# Designing a minibinder for isopentenyl-diphosphate delta-isomerase

A histidine, set just after a proline, marks a largely helical patch on isopentenyl-diphosphate delta-isomerase from a Flavobacteriales bacterium. This patch and a neighbouring strand are the target for a 75-residue minibinder. Every structure and outcome here is computed, and none is measured in an experiment.

Target sequence: MANSEIQVILVDEKDQQIGLLEKMKAHELGVLHRAFSIFLFNDEGQMLIHRRADDKYHSGGLWTNACCSHPFENEKIENAAHRRLKEELGIESELTKAFDFIYKAKLENGLEEHEYDHVLLGNHNGPVYPDLSEVAEWKFADLAWIDQRTTQSPHEFTPWFIIALPKVLSFLKSKQLQQ

Starting binder: RERERERERERLYRILTRAFIDAPPEVVSDVFYILDNLDNLNEAAEEYKEKGNEESYEFVKKVLEEAKEEGLSIV

Folding the sequences together gives this model.
Amino acid sequence: MANSEIQVILVDEKDQQIGLLEKMKAHELGVLHRAFSIFLFNDEGQMLIHRRADDKYHSGGLWTNACCSHPFENEKIENAAHRRLKEELGIESELTKAFDFIYKAKLENGLEEHEYDHVLLGNHNGPVYPDLSEVAEWKFADLAWIDQRTTQSPHEFTPWFIIALPKVLSFLKSKQLQQ
Amino acid sequence: RERERERERERLYRILTRAFIDAPPEVVSDVFYILDNLDNLNEAAEEYKEKGNEESYEFVKKVLEEAKEEGLSIV
């Protein structure tokens, strides 16, 4: 309901805009739309994760990466990512595009994610100042803890986090070998 | 025995999630169904085959073969 008038950018498989659609309708129809995911790490190598507010229209109460959202029409991904990071977590971070991928995931209540997802990485130390209507809690978690927890209790995490996590970790490993 | 099956499920989970890097769309869409049925991945593969989804069938079969090569008995 709160997001029913927000539009998402419909795209083809090459991320070229082909239309606009109301966000809720896009999830009801499972149509491909542009999105981004932000993963943040601190200097100790811990990942910032948050538990979604319990009353979100899907996946409430589940743990996920720092931020997932959508650009407005004519908004560059980088600008949308910085805007949403500030709105949702009250922080700013220098973000670098890592990769993108398309995924589809079934959600509860007949909803479906179908996203051309741009993955951005960044660094943040210290606290966050979350919008409590969107974020129930947050923490920096060791990667070993995340690995153990996702293995033992994958349903405590969003489906896109389960799918994206190995891709992000693989990307980070490849960047370390380049450096 | 029950502890051994738990350890084998965790090992299979790790094989599967590493493979998710290149998983077909239907497998990704079914992620929690697949994760809830680790003891029965052969049945999941056969369902894909019955639907004519050869790409997803082959993906699950590759995971099962890797698990057998690692000595997992639950597959």

Each mutant is compared with the working design, the best one so far. All changes are in the binder, and residues numbered above 100 belong to the target.

## 1. What do I21T, P25Q and V31T do together?

Result: The combination is predicted to be very damaging, and the starting design stays. In helix 1, I21 rests against target P166. In helix 2, V31 meets I163 and P25 grazes K104. The mutant has no reliable binding pose, perhaps because polar groups suit these nonpolar contacts poorly, but no single change can be blamed.

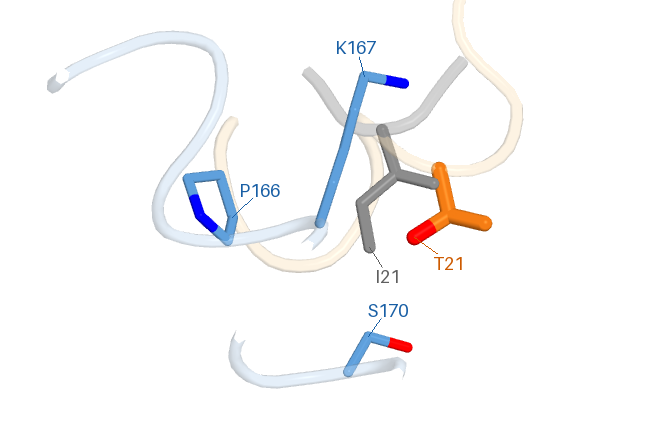
I21T near target P166, K167 and S170, with the old side chain gray, the new one orange and target residues blue. Here and below, any dashes link polar atoms that lie close in one sampled model; the description keeps to bonds found in a majority of the models.

## 2. How do E10Q and Y13S fare?

Result: This pair is predicted to be very harmful. In helix 1, E10 touches target T151, while Y13 lies against T150 and T151 and hydrogen-bonds to the T150 backbone. The mutant cannot be placed with confidence. Serine's short reach is a plausible cause, though E10Q may contribute.

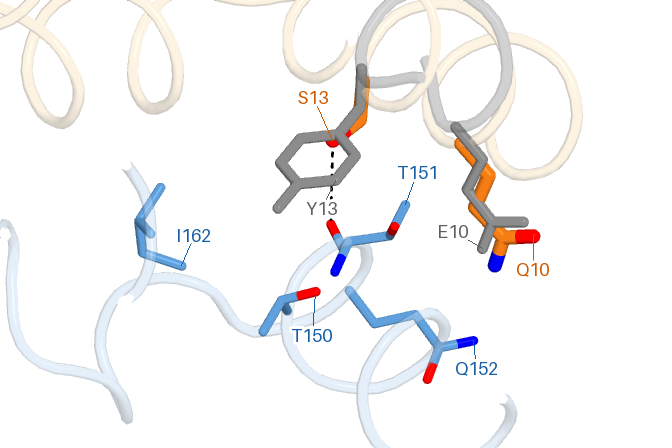
Y13S and E10Q near target T150, T151 and Q152.

## 3. What follows from E26D?

Result: The change is predicted to be harmful. E26, in helix 2, has no consistent target contact here, yet shortening it by one carbon leaves the pose uncertain. The contacts do not explain this.

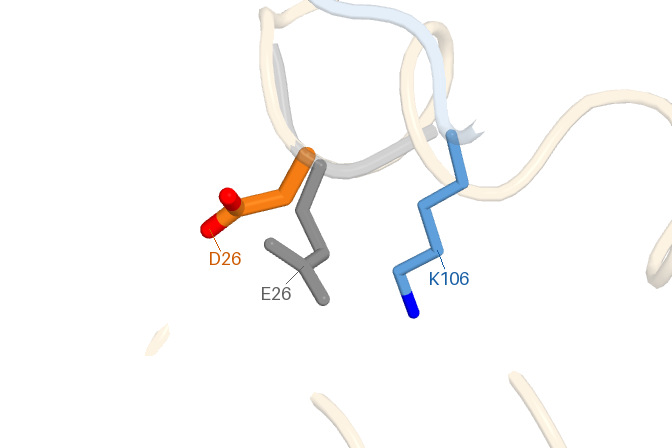
E26D near target K106.

## 4. What is the effect of T17I and V28L?

Result: Together they are predicted to be highly advantageous, and this mutant becomes the working design. In helix 1, I17 settles against target P166, which threonine only brushed. In helix 2, L28 keeps valine's contact with I163 and adds Y103. More nonpolar surface probably suits these partners, though the credit cannot be divided.

Elsewhere, P25 now lies against I102 and Y103, and E26 forms a salt bridge with K104. E10 leaves T151, Y13 keeps its hydrogen bond to T150 but no longer nestles against it, and S29 loses a backbone hydrogen bond to K106.

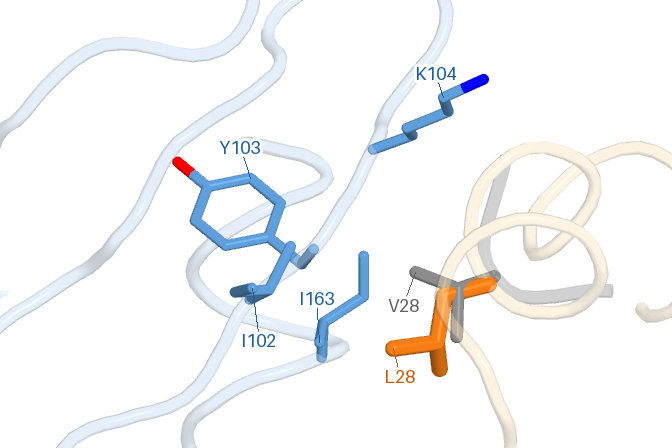
V28L near target I102, Y103, K104 and I163.

## 5. What does D36A do?

Result: D36A is predicted to be very damaging. The aspartate in helix 2 touches target H155 and hydrogen-bonds to it. Alanine's side chain cannot make that bond, which may be why no dependable pose emerges.

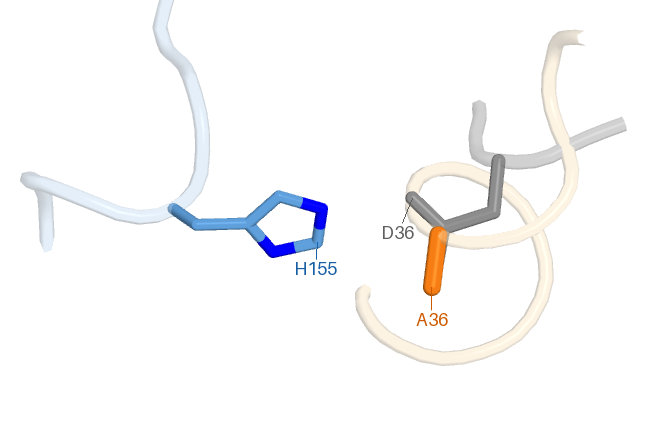
D36A beside target H155.

## 6. How does L35F compare?

Result: It is predicted to be very harmful. Leucine and phenylalanine both meet target P154 from helix 2, so the contacts alone give no explanation. A broad, rigid ring may fit this spot less well than an aliphatic chain.

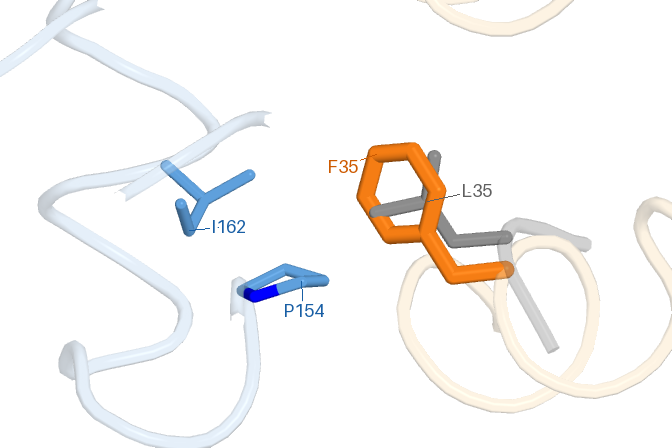
L35F near target P154 and I162.

## 7. What happens with P25W?

Result: The change is predicted to be severely damaging. P25, early in helix 2, fits against target strand residues I102, Y103 and K104. With tryptophan, the binder's placement becomes unclear. The large ring may crowd the strand, or the helix may need proline's constrained backbone.

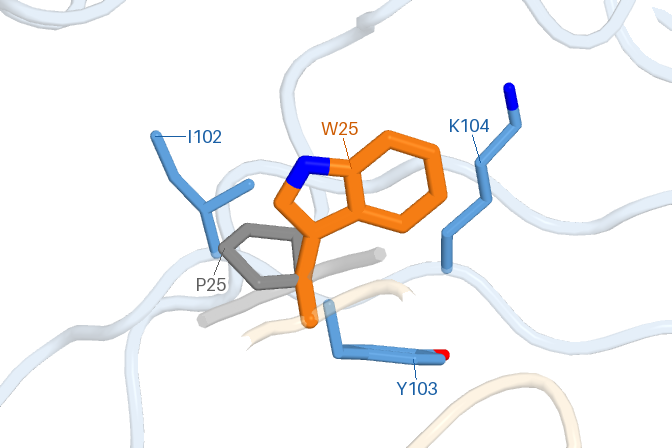
P25W near target I102, Y103 and K104.

## 8. What comes of F32Q?

Result: Glutamine here is predicted to be very harmful. From helix 2, F32 nestles among target P154, H155, P159 and I162. The mutant lacks a credible pose, suggesting that a polar amide is a poor substitute for the ring in this mostly nonpolar pocket.

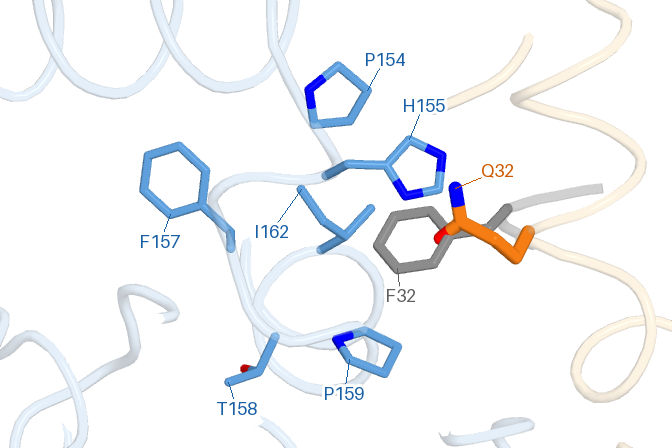
F32Q laid onto the earlier design's pose, near target P154, H155, P159 and I162.

## 9. How do F20N and I21K affect the design?

Result: The pair is predicted to be highly damaging. In helix 1, F20 no longer has a steady target partner, while I21 touches P166 and hydrogen-bonds through its backbone to K167. No trustworthy pose remains. The new lysine might repel target K167, or losing F20 might unsettle the binder's own fold.

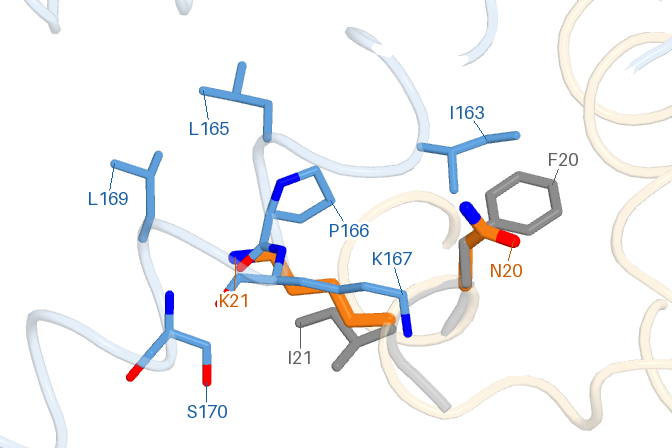
I21K and F20N laid onto the earlier design's pose, near target I163, P166 and K167.

## 10. What does R14K do?

Result: R14K is predicted to be helpful and joins the working design. Both side chains form a salt bridge from helix 1 to target D147. The positive charge is preserved, and the contacts do not reveal why lysine does better.

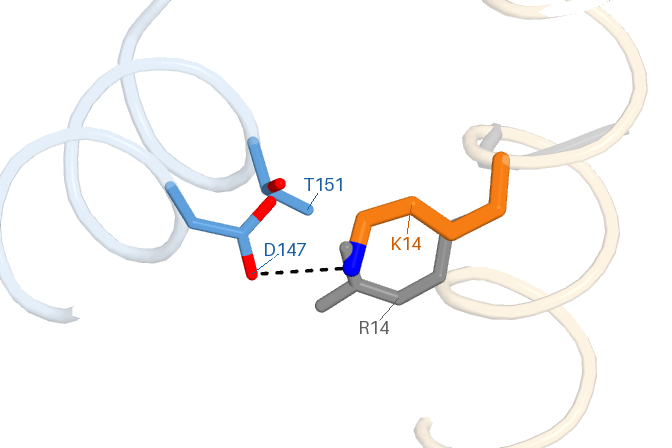
R14K near target D147 and T151.

## 11. What is the outcome of I21A?

Result: This change is predicted to be very damaging. Alanine keeps the backbone hydrogen bond to target K167 but loses isoleucine's close fit against P166 and K167. The salt bridge from binder E26 to K104 also disappears. The side chain's bulk therefore seems to help seat the binder.

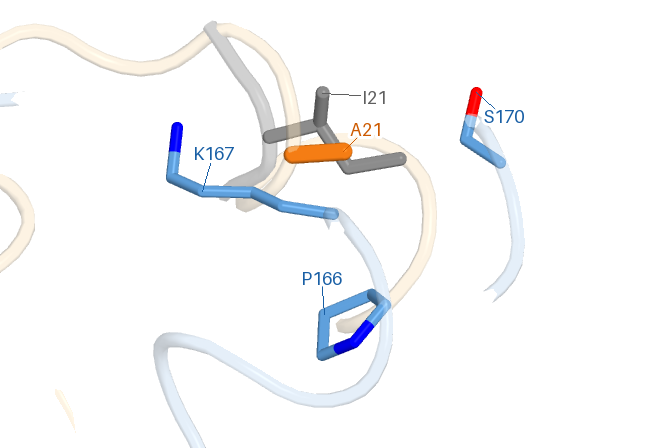
I21A near target P166, K167 and S170.

## 12. How does F32H fare?

Result: Histidine is predicted to be severely harmful. The contacts of F32 with target P154, H155, P159 and I162 give way to an unresolved pose. Aromatic character alone seems insufficient, since this ring is smaller and more polar.

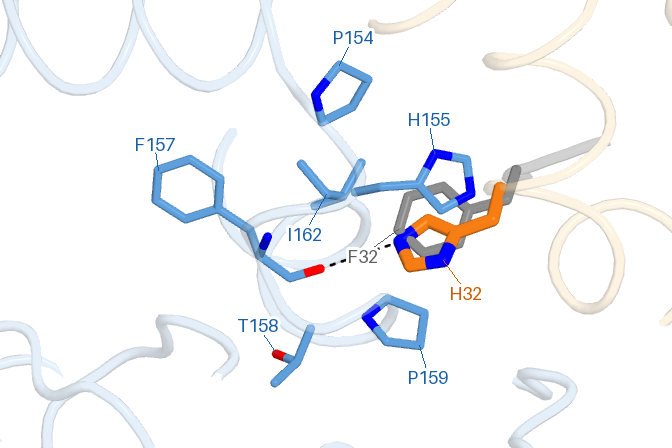
F32H near target P154, H155, P159 and I162.

## 13. What do K14R and E26D do together?

Result: They are predicted to be very damaging. K14 pairs with target D147 and E26 with K104, but the mutant has no convincing pose. Arginine formed the D147 bridge in earlier designs, and E26D was harmful alone, so the shorter acid is the likelier main cause.

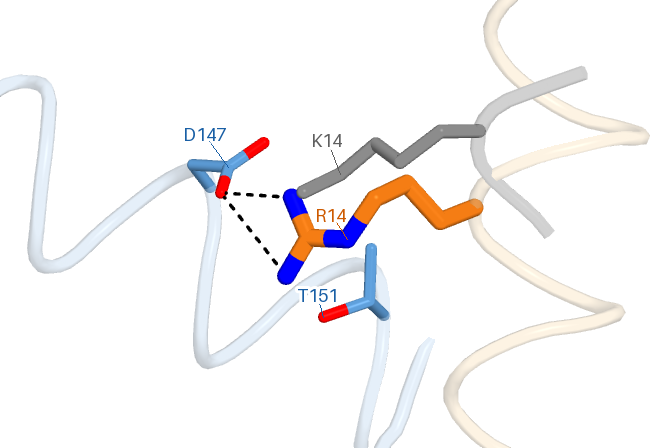
K14R near target D147 and T151.

## 14. What follows from P25F and V31L?

Result: The combination is predicted to be highly harmful. P25 lies along target I102, Y103 and K104, and V31 touches I163. Enlarging both leaves the binder without a well-defined placement. The phenylalanine echoes P25W, though leucine's share is unknown.

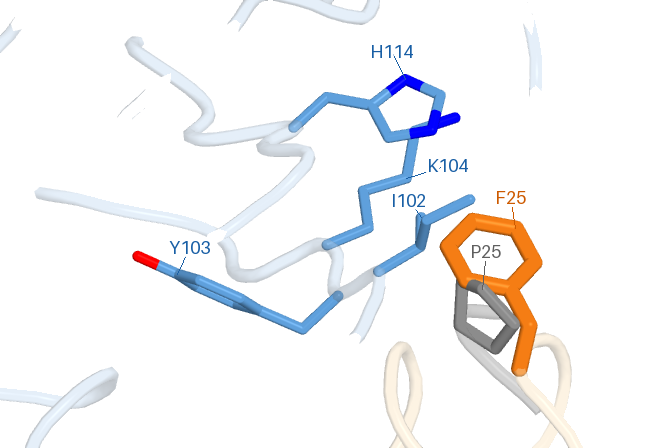
P25F near target I102, Y103 and K104.

## 15. What is the effect of F32R?

Result: Arginine is predicted to be very damaging. It puts a charge where phenylalanine met target P154, H155, P159 and I162, and the pose becomes unreliable. As with glutamine and histidine, the pocket appears to disfavor polar groups.

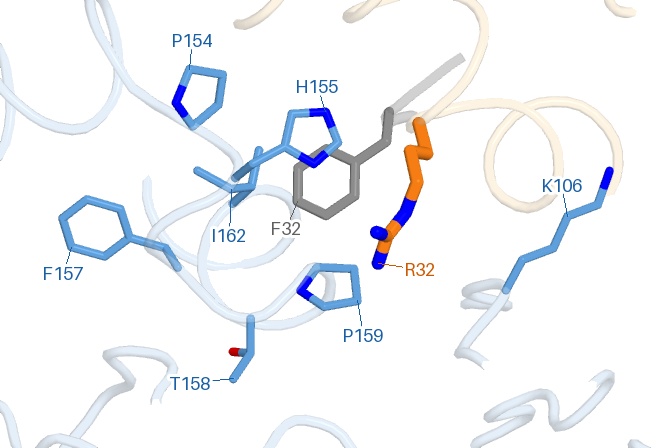
F32R laid onto the earlier design's pose, near target P154, H155, P159 and I162.

## 16. How do I17F, L28T and L35M compare?

Result: These changes are predicted to be advantageous as a set, and all enter the working design. F17 keeps the contact with target P166 and extends to L165 and L169, nonpolar partners for its ring. T28 gives up Y103, retains I163 and hydrogen-bonds to the K104 backbone. Flexible M35 reaches I162 as well as P154. Meanwhile, binder I21 shifts its side-chain contact from K167 to S170. Any of the changes could account for the gain.

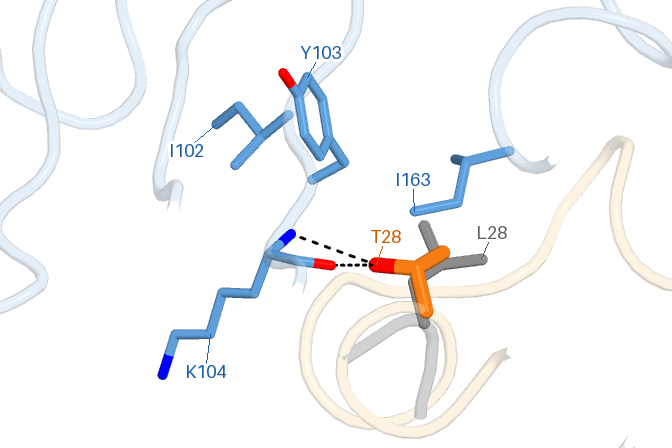
L28T near target I102, Y103, K104 and I163.

## 17. What happens with Y13T, D30Y and F32L?

Result: This mutant is predicted to be very harmful. T13 still touches target T151 but loses tyrosine's hydrogen bond to T150. Y30, in helix 2, leans on K106 without aspartate's salt bridge. L32 retains P154 and H155 but misses P159 and I162.

Binder F17 also trades L165 and L169 for T150, and I21 leaves S170. A new hydrogen bond from E10 to Q152 apparently cannot offset these losses, whose separate costs are unknown.

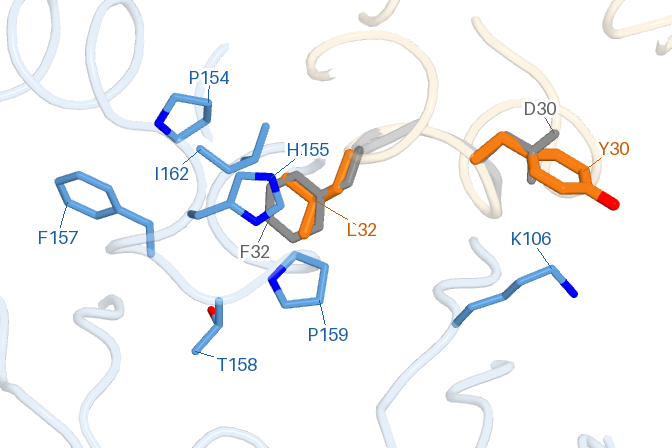
F32L and D30Y near target K106, P154, H155, P159 and I162.

## 18. What comes of S29A and V31N?

Result: The pair is predicted to be severely damaging. In helix 2, S29 touches target K104 and shares a backbone hydrogen bond with it, while V31 meets I163. The mutant yields no secure pose. Alanine could keep that backbone bond, so polar asparagine beside I163 is the stronger suspect, though neither change is tested alone.

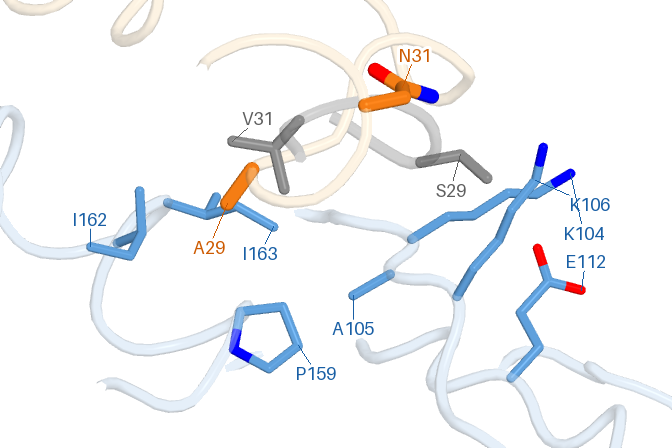
S29A and V31N laid onto the earlier design's pose, near target K104, K106 and I163.

## What the target wants

The best design is mutant 16, which carries R14K, T17F, V28T and L35M relative to the start. It is predicted to be far better than the starting binder, with a confidently modelled interface.

Final binder: RERERERERERLYKILFRAFIDAPPEVTSDVFYIMDNLDNLNEAAEEYKEKGNEESYEFVKKVLEEAKEEGLSIV

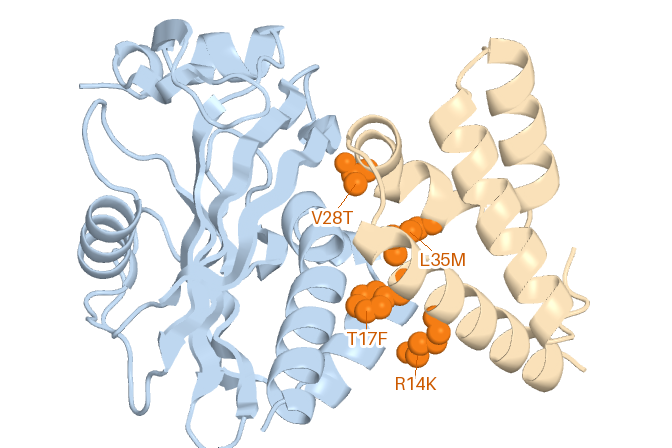
The final complex, with the target pale blue, the binder pale orange and side chains that differ from the start as orange spheres.

The predictions favor a nonpolar centre, with binder F32 among target P154, H155, P159 and I162, and I21 against P166. The best design surrounds these with F17 on L165, P166 and L169, V31 on I163, and M35 on P154 and I162. Along the target strand, it uses compact P25 and hydrogen bonds from T28 and S29 to the K104 backbone. The support for F17, T28, S29, V31 and M35 comes only from combined changes.

Around that centre, the predictions favor matched polar partners: lysine at 14 for target D147, glutamate at 26 for K104, and aspartate at 36 for H155. Y13 against T150 and D30 against K106 also look worth keeping, on less direct evidence.

They argue against polar or charged side chains at 32, alanine at 21 or 36, a shorter acid at 26, and bulky aromatic rings at 25 or 35.